# Tracing a nanobody interface, swap by swap

The target was a DUF1120 domain-containing protein from Enterobacteriaceae.

Target sequence: HHNSALNPTGKSNKLVQLGRKNSTLNITCTAPTLIAVTSKDNRQSTIVALNDTSYIEKAYDTLVDMKGTKNAFGLGSAPNGQKIGAASFGIDRSNGGIHAADDTGEIPVDLIQTDHWSAATPTWKASSNGAFCSLTSCSAIERGYSVAKTGELTPVAITAVTFPLLIDAAVNDNTILGSDETIKLDGNVTISVQYL

Starting nanobody, numbered sequentially along the chain: EVQLVESGGGLVQAGGSLRLSCAASGRTSSTTSMGWFRQAPGKERTFVARILLSGGRTYYADSVKGRFTISRDNAKNTVYLQMNSLKPEDTAIYYCAAYEFNSAYGFEPYWGQGTQVTVSS

Here is the predicted structure of the unmutated complex.
Amino acid sequence: HHNSALNPTGKSNKLVQLGRKNSTLNITCTAPTLIAVTSKDNRQSTIVALNDTSYIEKAYDTLVDMKGTKNAFGLGSAPNGQKIGAASFGIDRSNGGIHAADDTGEIPVDLIQTDHWSAATPTWKASSNGAFCSLTSCSAIERGYSVAKTGELTPVAITAVTFPLLIDAAVNDNTILGSDETIKLDGNVTISVQYL
Amino acid sequence: EVQLVESGGGLVQAGGSLRLSCAASGRTSSTTSMGWFRQAPGKERTFVARILLSGGRTYYADSVKGRFTISRDNAKNTVYLQMNSLKPEDTAIYYCAAYEFNSAYGFEPYWGQGTQVTVSS
């Protein structure tokens, strides 16, 4: 990938793009179980400001530039105390990546989300980009993720589910971070599996 | 353990067609779906298409919908990817995948060796 430095009609991106990392969250249950997944950013105070000139390029499965800090995750601080950067963290909503099973075998599912996790009756909707948002880092949003049978918006009980994860990171350049040496990223995210 | 052998890759001009095949052996009742992924030079492997072995439901990446069709021949234990209206951005190594459900590990992918598809402009 490349940043917007090659686009003469727009402002150059001050953050160095580290590219995409992929991972997988696998959940298995001994019996069909309703579950949800929540997240927490343990490095929230280290998120760099994101805006039109400092952003994460092509985040999530929608490949949008992430120019706001609301859903961003921190990457820690450099030895000189400067914030290292920011990351986007989300679930890849493509049907090829999310697998779910019940006691009859694999079932087709869609990713669904609530922004009202702590409500007595959470409202579930289709996810627009799979973005994680820690309940504490998104002060007005209590986000949880689950799966529903394809075409439905109610969690379905599963014995297994696989959530493919997308992580895109951008960092300050070494002139700001104050080191000719390798800077170690120090991101830390807790993902919790919740029973419904 | 399932074993997967891809074939059908090659060089084709933009707008052309290719049909990839993936022959499976050692498939068990735990094999739940099969599909195709692709990997362009310097990029991560990305989803292309998948078919559930129970019910035959298919899924496609947005970039290939309407152009690619996944199908299966249960008698031959073979999955096909018909690729039409090929574009240079479809150039990649195409990998067949089979997913097996394991109660301890969940869904576990098994991969073929890959077959090169090159689309010239």

All structures here were computed rather than measured, so every effect on binding should be read as a prediction.

## The CDRs around target His99 and Glu106

Relative to the starting sequence, Phe107Tyr made the predicted interaction with the target far weaker. In the binder's CDR3, Phe107 had rested against target His99, Ala100, Ala101, Glu106 and Ala160. With tyrosine, the binder could not be placed reliably. The swap added only a hydroxyl, which suggests that this alanine-rich patch had little room for an extra polar group.

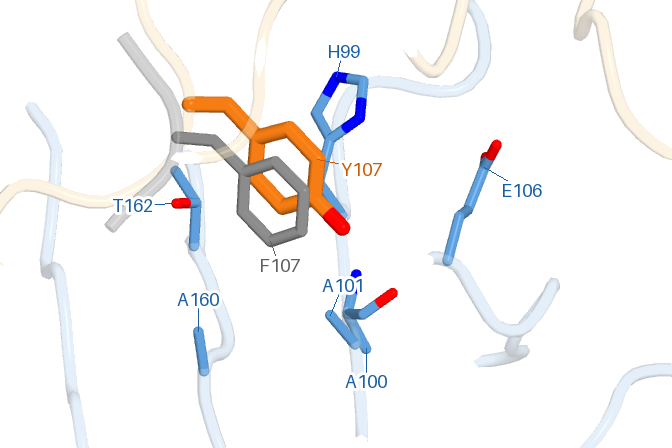
Phe107Tyr, with the old side chain in gray, the new one in orange, and target His99, Ala100, Ala101, Glu106, Ala160 and Thr162 in blue. In every panel, a dashed line is a polar contact in that particular model; the discussion ignores those that don't recur across predictions.

According to the prediction, Thr32Ile made the binder much worse at holding the target. Thr32, in CDR1, had packed against target Glu106 and hydrogen-bonded to it, whereas the variant had no dependable binding arrangement. Isoleucine is branched like threonine but lacks the hydroxyl, so the loss of a polar partner for Glu106 was a plausible cause.

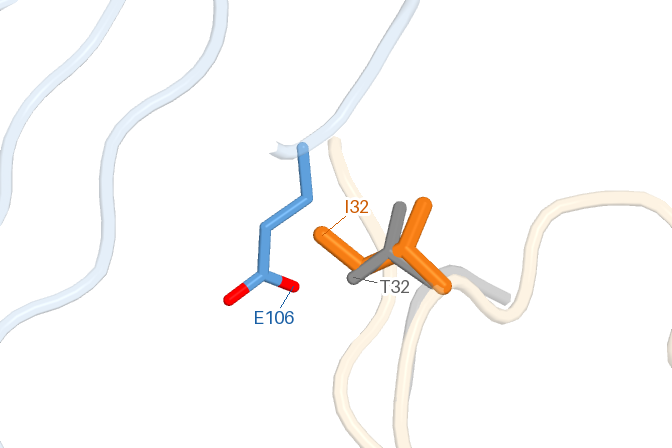
Thr32Ile beside target Glu106, with the variant overlaid on the earlier design's pose.

## The rim near target Thr28 and Pro108

Ser103Ala was predicted to be roughly neutral for binding. This CDR3 position only grazed target Thr28 with either side chain, so the serine hydroxyl probably contributed little. The parent sequence, meaning the best design so far, kept serine.

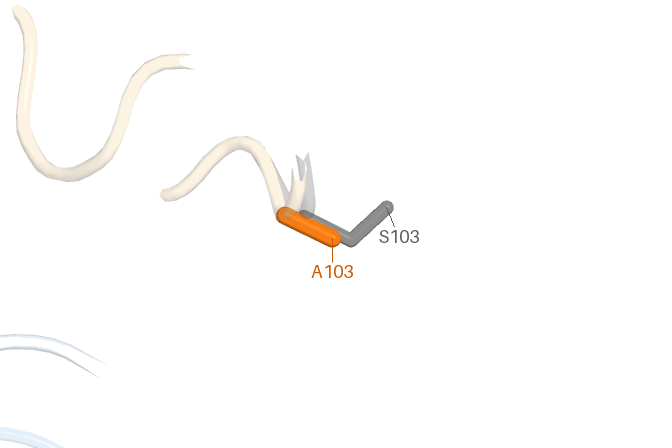
Ser103Ala, with no target residue near enough to be drawn.

The expected effect of Arg57Thr on affinity was beneficial. In CDR2, the long arginine had merely brushed target Pro108 and Thr150, while threonine settled against Pro108. A short, branched side chain may have met the proline ring with less loss of freedom. Binder Ser33 also gained a hydrogen bond to target Glu106, so some of the benefit may have been indirect. Thr57 was carried forward.

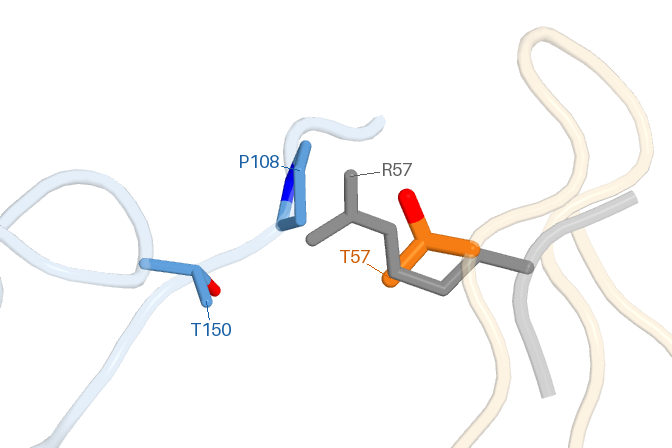
Arg57Thr with target Pro108 and Thr150.

On this prediction, Tyr59Phe left binding about the same. Tyr59, in CDR2, had lain against target Asn95 and Pro108 and hydrogen-bonded to the backbone of target Val109. Phenylalanine retained only the Pro108 contact, while binder Phe47 picked up packing against target Ser94. The hydroxyl therefore seemed dispensable, or its loss was offset. The parent sequence kept tyrosine.

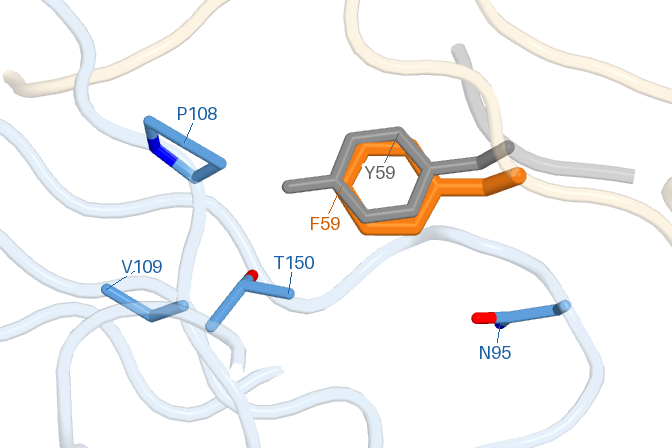
Tyr59Phe with target Asn95, Pro108, Val109 and Thr150.

## The polar contacts of CDR1 and CDR2

Compared with the parent sequence, Ser33Thr weakened the modelled interaction. This CDR1 position gave up its hydrogen bond to target Glu106 and leaned on target His99 instead, while binder Arg50 gained packing against target Gly96. The added methyl may have turned the hydroxyl away from its partner, a loss that the new packing apparently did not repay.

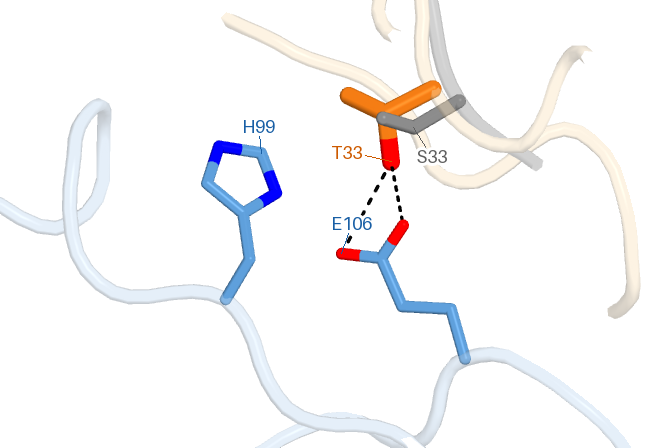
Ser33Thr with target His99 and Glu106.

Arg50Ser was predicted to make the binder far worse at holding the target. From CDR2, Arg50 had formed a salt bridge with target Glu106, packed against and hydrogen-bonded to target His99, and bonded to the target backbone at Asn95 and Ile98. The serine variant yielded no trustworthy pose. Arginine combines reach, positive charge and a spread of hydrogen-bond donors, and serine was presumably too short to tie these groups together.

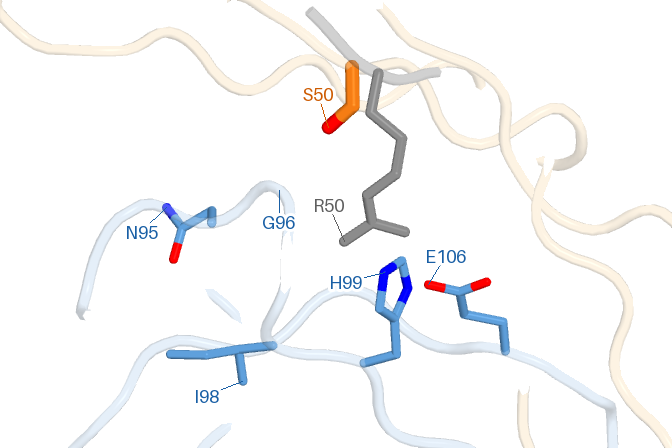
Arg50Ser with target Asn95, Gly96, Ile98, His99 and Glu106.

Ser33Gly was strongly unfavorable for predicted binding. Where serine had hydrogen-bonded to target Glu106, glycine made only a glancing contact. Threonine had lost that bond too, at a smaller cost, so glycine may also have loosened CDR1 or left a gap at the interface.

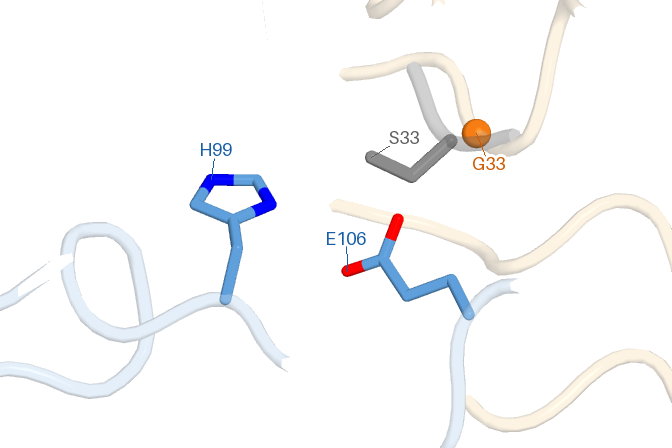
Ser33Gly with target His99 and Glu106.

The computed effect of Thr32Arg on affinity was severely detrimental. Threonine's hydrogen bond and packing with target Glu106 gave way to a complex with no reliable arrangement. A positive charge near a glutamate can look attractive, but a salt bridge needs suitable geometry, which arginine probably could not reach from this position.

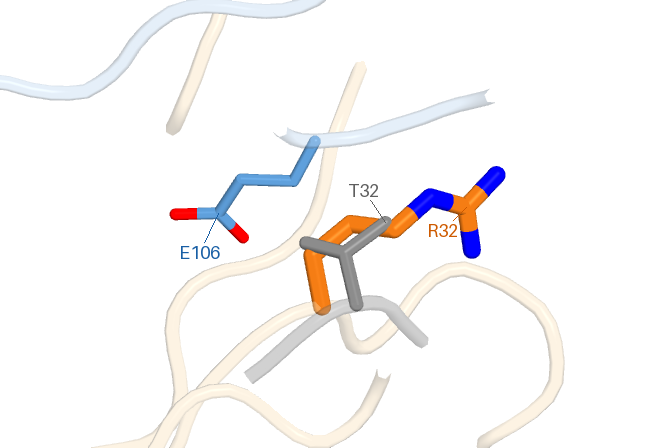
Thr32Arg beside target Glu106.

## CDR3 and the target strands

On this prediction, Gly106Ser would make binding weaker. Binder Gly106 had only skimmed target Thr28, and serine found no consistent partner. Elsewhere, binder Ser33 lost its hydrogen bond to target Glu106 and binder Tyr59 its packing against target Asn95, although binder Phe47 gained contact with target Ser94. Glycine allows backbone shapes that other residues resist, so the swap may have altered CDR3 and shifted how the binder sat.

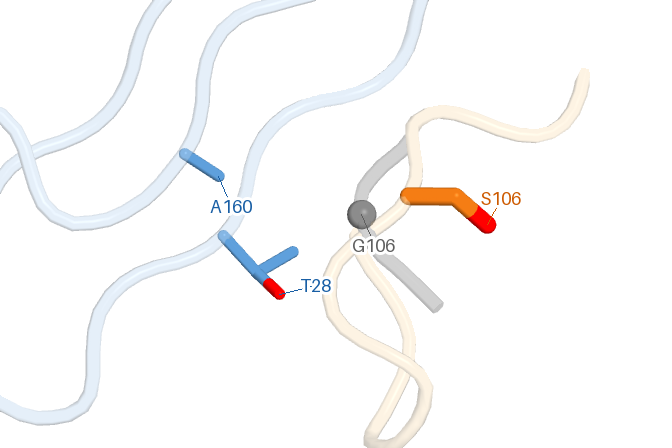
Gly106Ser with target Thr28 and Ala160.

Relative to the parent sequence, Ser103Arg + Tyr105Arg made the predicted interaction stronger. Where Ser103 had grazed target Thr28, Arg103 formed a salt bridge with target Asp103, hydrogen-bonded to the backbone of target Thr30 and packed against target Thr159. Binder position 105 went from no persistent contact to a light touch on Thr28. The contacts hinted that Arg103 had reached useful new partners, but neither swap was tested alone, so the credit belonged to the pair. Both were carried forward.

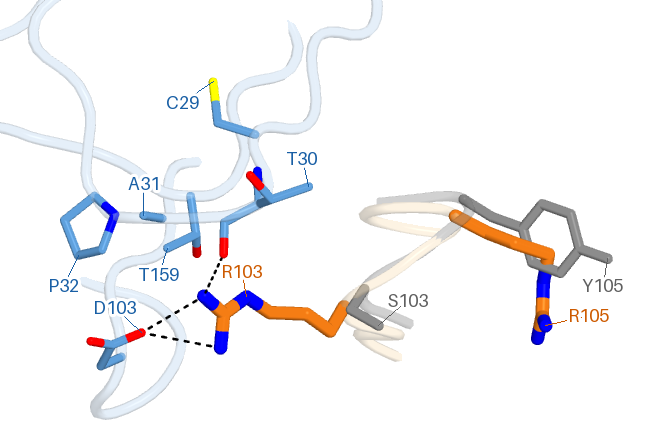
Ser103Arg + Tyr105Arg with target Cys29, Thr30, Ala31, Pro32, Asp103 and Thr159.

According to the prediction, Phe107Arg left the binder much less able to hold the target. The phenyl ring had covered target His99, Ala100, Ala101, Glu106 and Ala160, and with arginine no convincing pose emerged. Together with the tyrosine variant, this suggested that the patch favored a nonpolar ring and tolerated added polarity poorly.

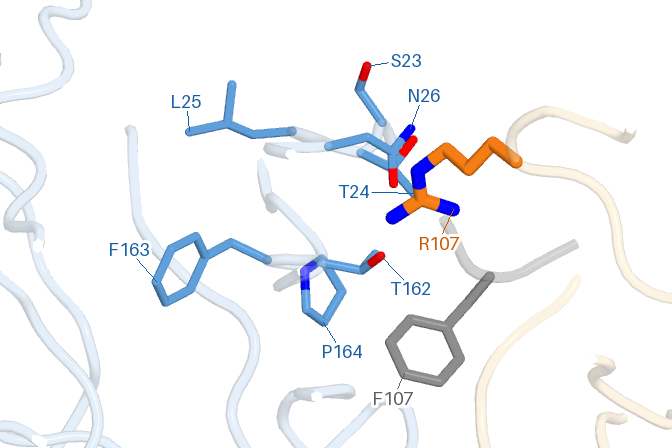
Phe107Arg overlaid on the earlier design's pose, with target Ser23 to Asn26 and Thr162 to Pro164.

Phe101Leu was favorable for predicted binding. In CDR3, phenylalanine had rested on target Ala101 and Ala160, whereas leucine kept only Ala101. Binder Arg103 also lost its packing against target Thr159. These losses did not explain the gain, though a smaller hydrophobic side chain may have fitted more comfortably. Leu101 joined the parent sequence.

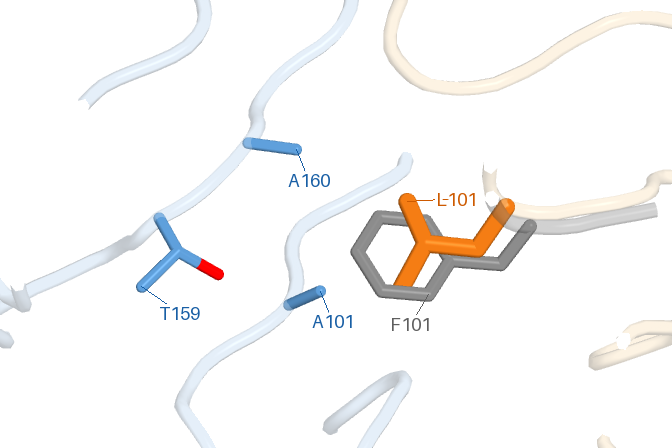
Phe101Leu with target Ala101, Thr159 and Ala160.

For Arg105Lys, essentially no effect on affinity was predicted. Arginine had lightly touched target Thr28, and lysine brushed target Asn26 and Thr28. Both are long and positively charged, and this peripheral position seemed indifferent to the choice. Arg105 stayed.

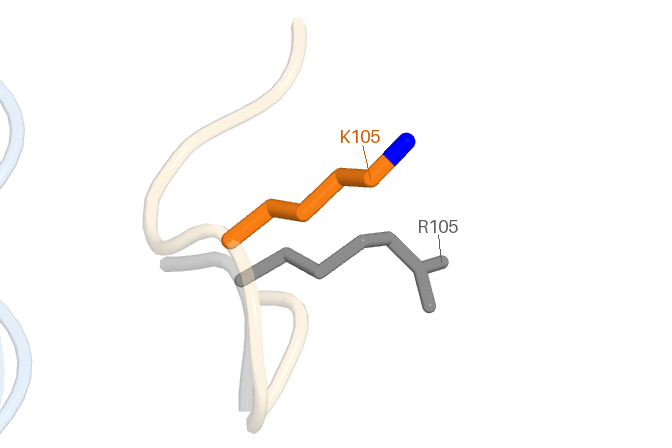
Arg105Lys, with no target residue close enough to appear.

## CDR1 against target Glu106

Thr32Glu left computed binding about where it had been. Threonine had packed against and hydrogen-bonded to target Glu106. Glutamate lay against target Gly105 and Glu106 and bonded to the Glu106 backbone, while binder Leu52 gained packing against target Ile107. Since a larger, negative residue was tolerated here, neither size nor simple charge matching accounted for this position. Keeping a hydrogen bond to some part of Glu106 was a more plausible requirement. The parent sequence retained threonine.

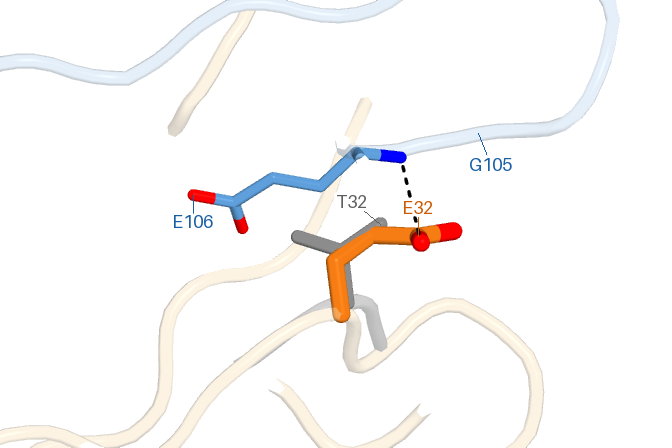
Thr32Glu with target Gly105 and Glu106.

Against the parent sequence, Ser33Asn made the predicted interaction weaker. Asparagine preserved a hydrogen bond to target Glu106, packed against it and added a bond to target His99, so the contacts alone did not explain the decline. With threonine and glycine also disfavored, the position appeared to need both serine's small size and its hydroxyl. Ser33 remained.

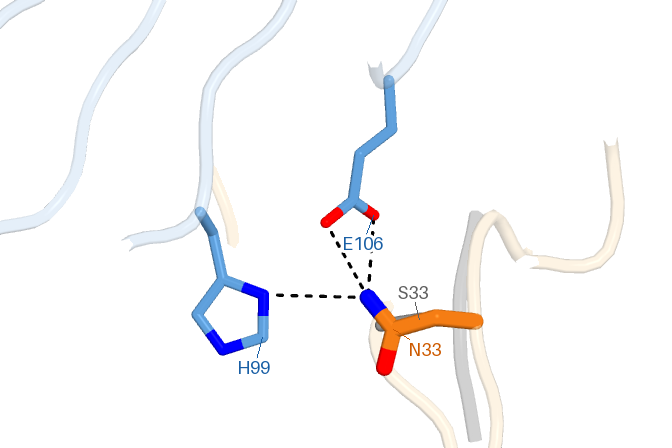
Ser33Asn with target His99 and Glu106.

## The whole interface

The best design overall carried Arg57Thr + Phe101Leu + Ser103Arg + Tyr105Arg. It was predicted to bind far better than the starting nanobody, with moderate confidence in the modelled interface.

Final sequence: EVQLVESGGGLVQAGGSLRLSCAASGRTSSTTSMGWFRQAPGKERTFVARILLSGGTTYYADSVKGRFTISRDNAKNTVYLQMNSLKPEDTAIYYCAAYELNRARGFEPYWGQGTQVTVSS

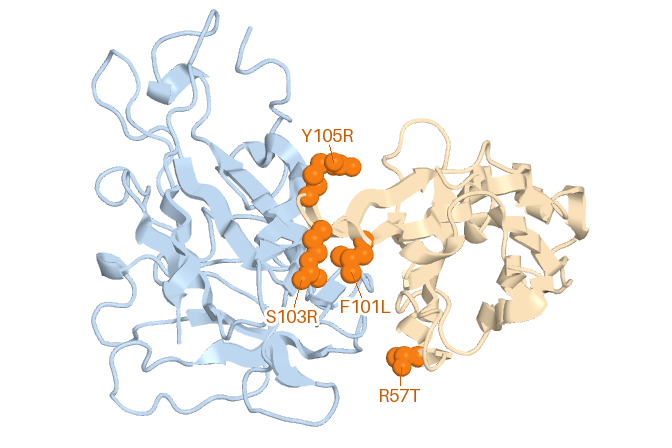
The final complex, with the target in pale blue, the binder in pale orange and the side chains that differ from the start as orange spheres.

The predictions favored a binder built around target His99 and Glu106. That meant a long, positive Arg50 to link them, a nonpolar Phe107 over them and the neighboring alanines, a small Ser33 bonded to Glu106, and a hydrogen-bonding threonine or glutamate at binder position 32. Binder Glu44, Phe47, Leu52, Tyr99 and Ala104 also contacted the target in the final model, but were never varied.

Around this center, the predictions favored a compact Thr57 against target Pro108, an aliphatic Leu101 against target Ala101, and glycine at binder position 106. They also favored the arginine pair at 103 and 105, although neither was among the final model's main contacts. There was latitude for phenylalanine at binder position 59 and lysine at 105.

On these predictions, the swaps to avoid were those that added polarity at binder position 107, placed isoleucine or arginine at 32, cut Arg50 back to serine, or made Ser33 larger or smaller. Fit appeared to matter more to this target than added contact.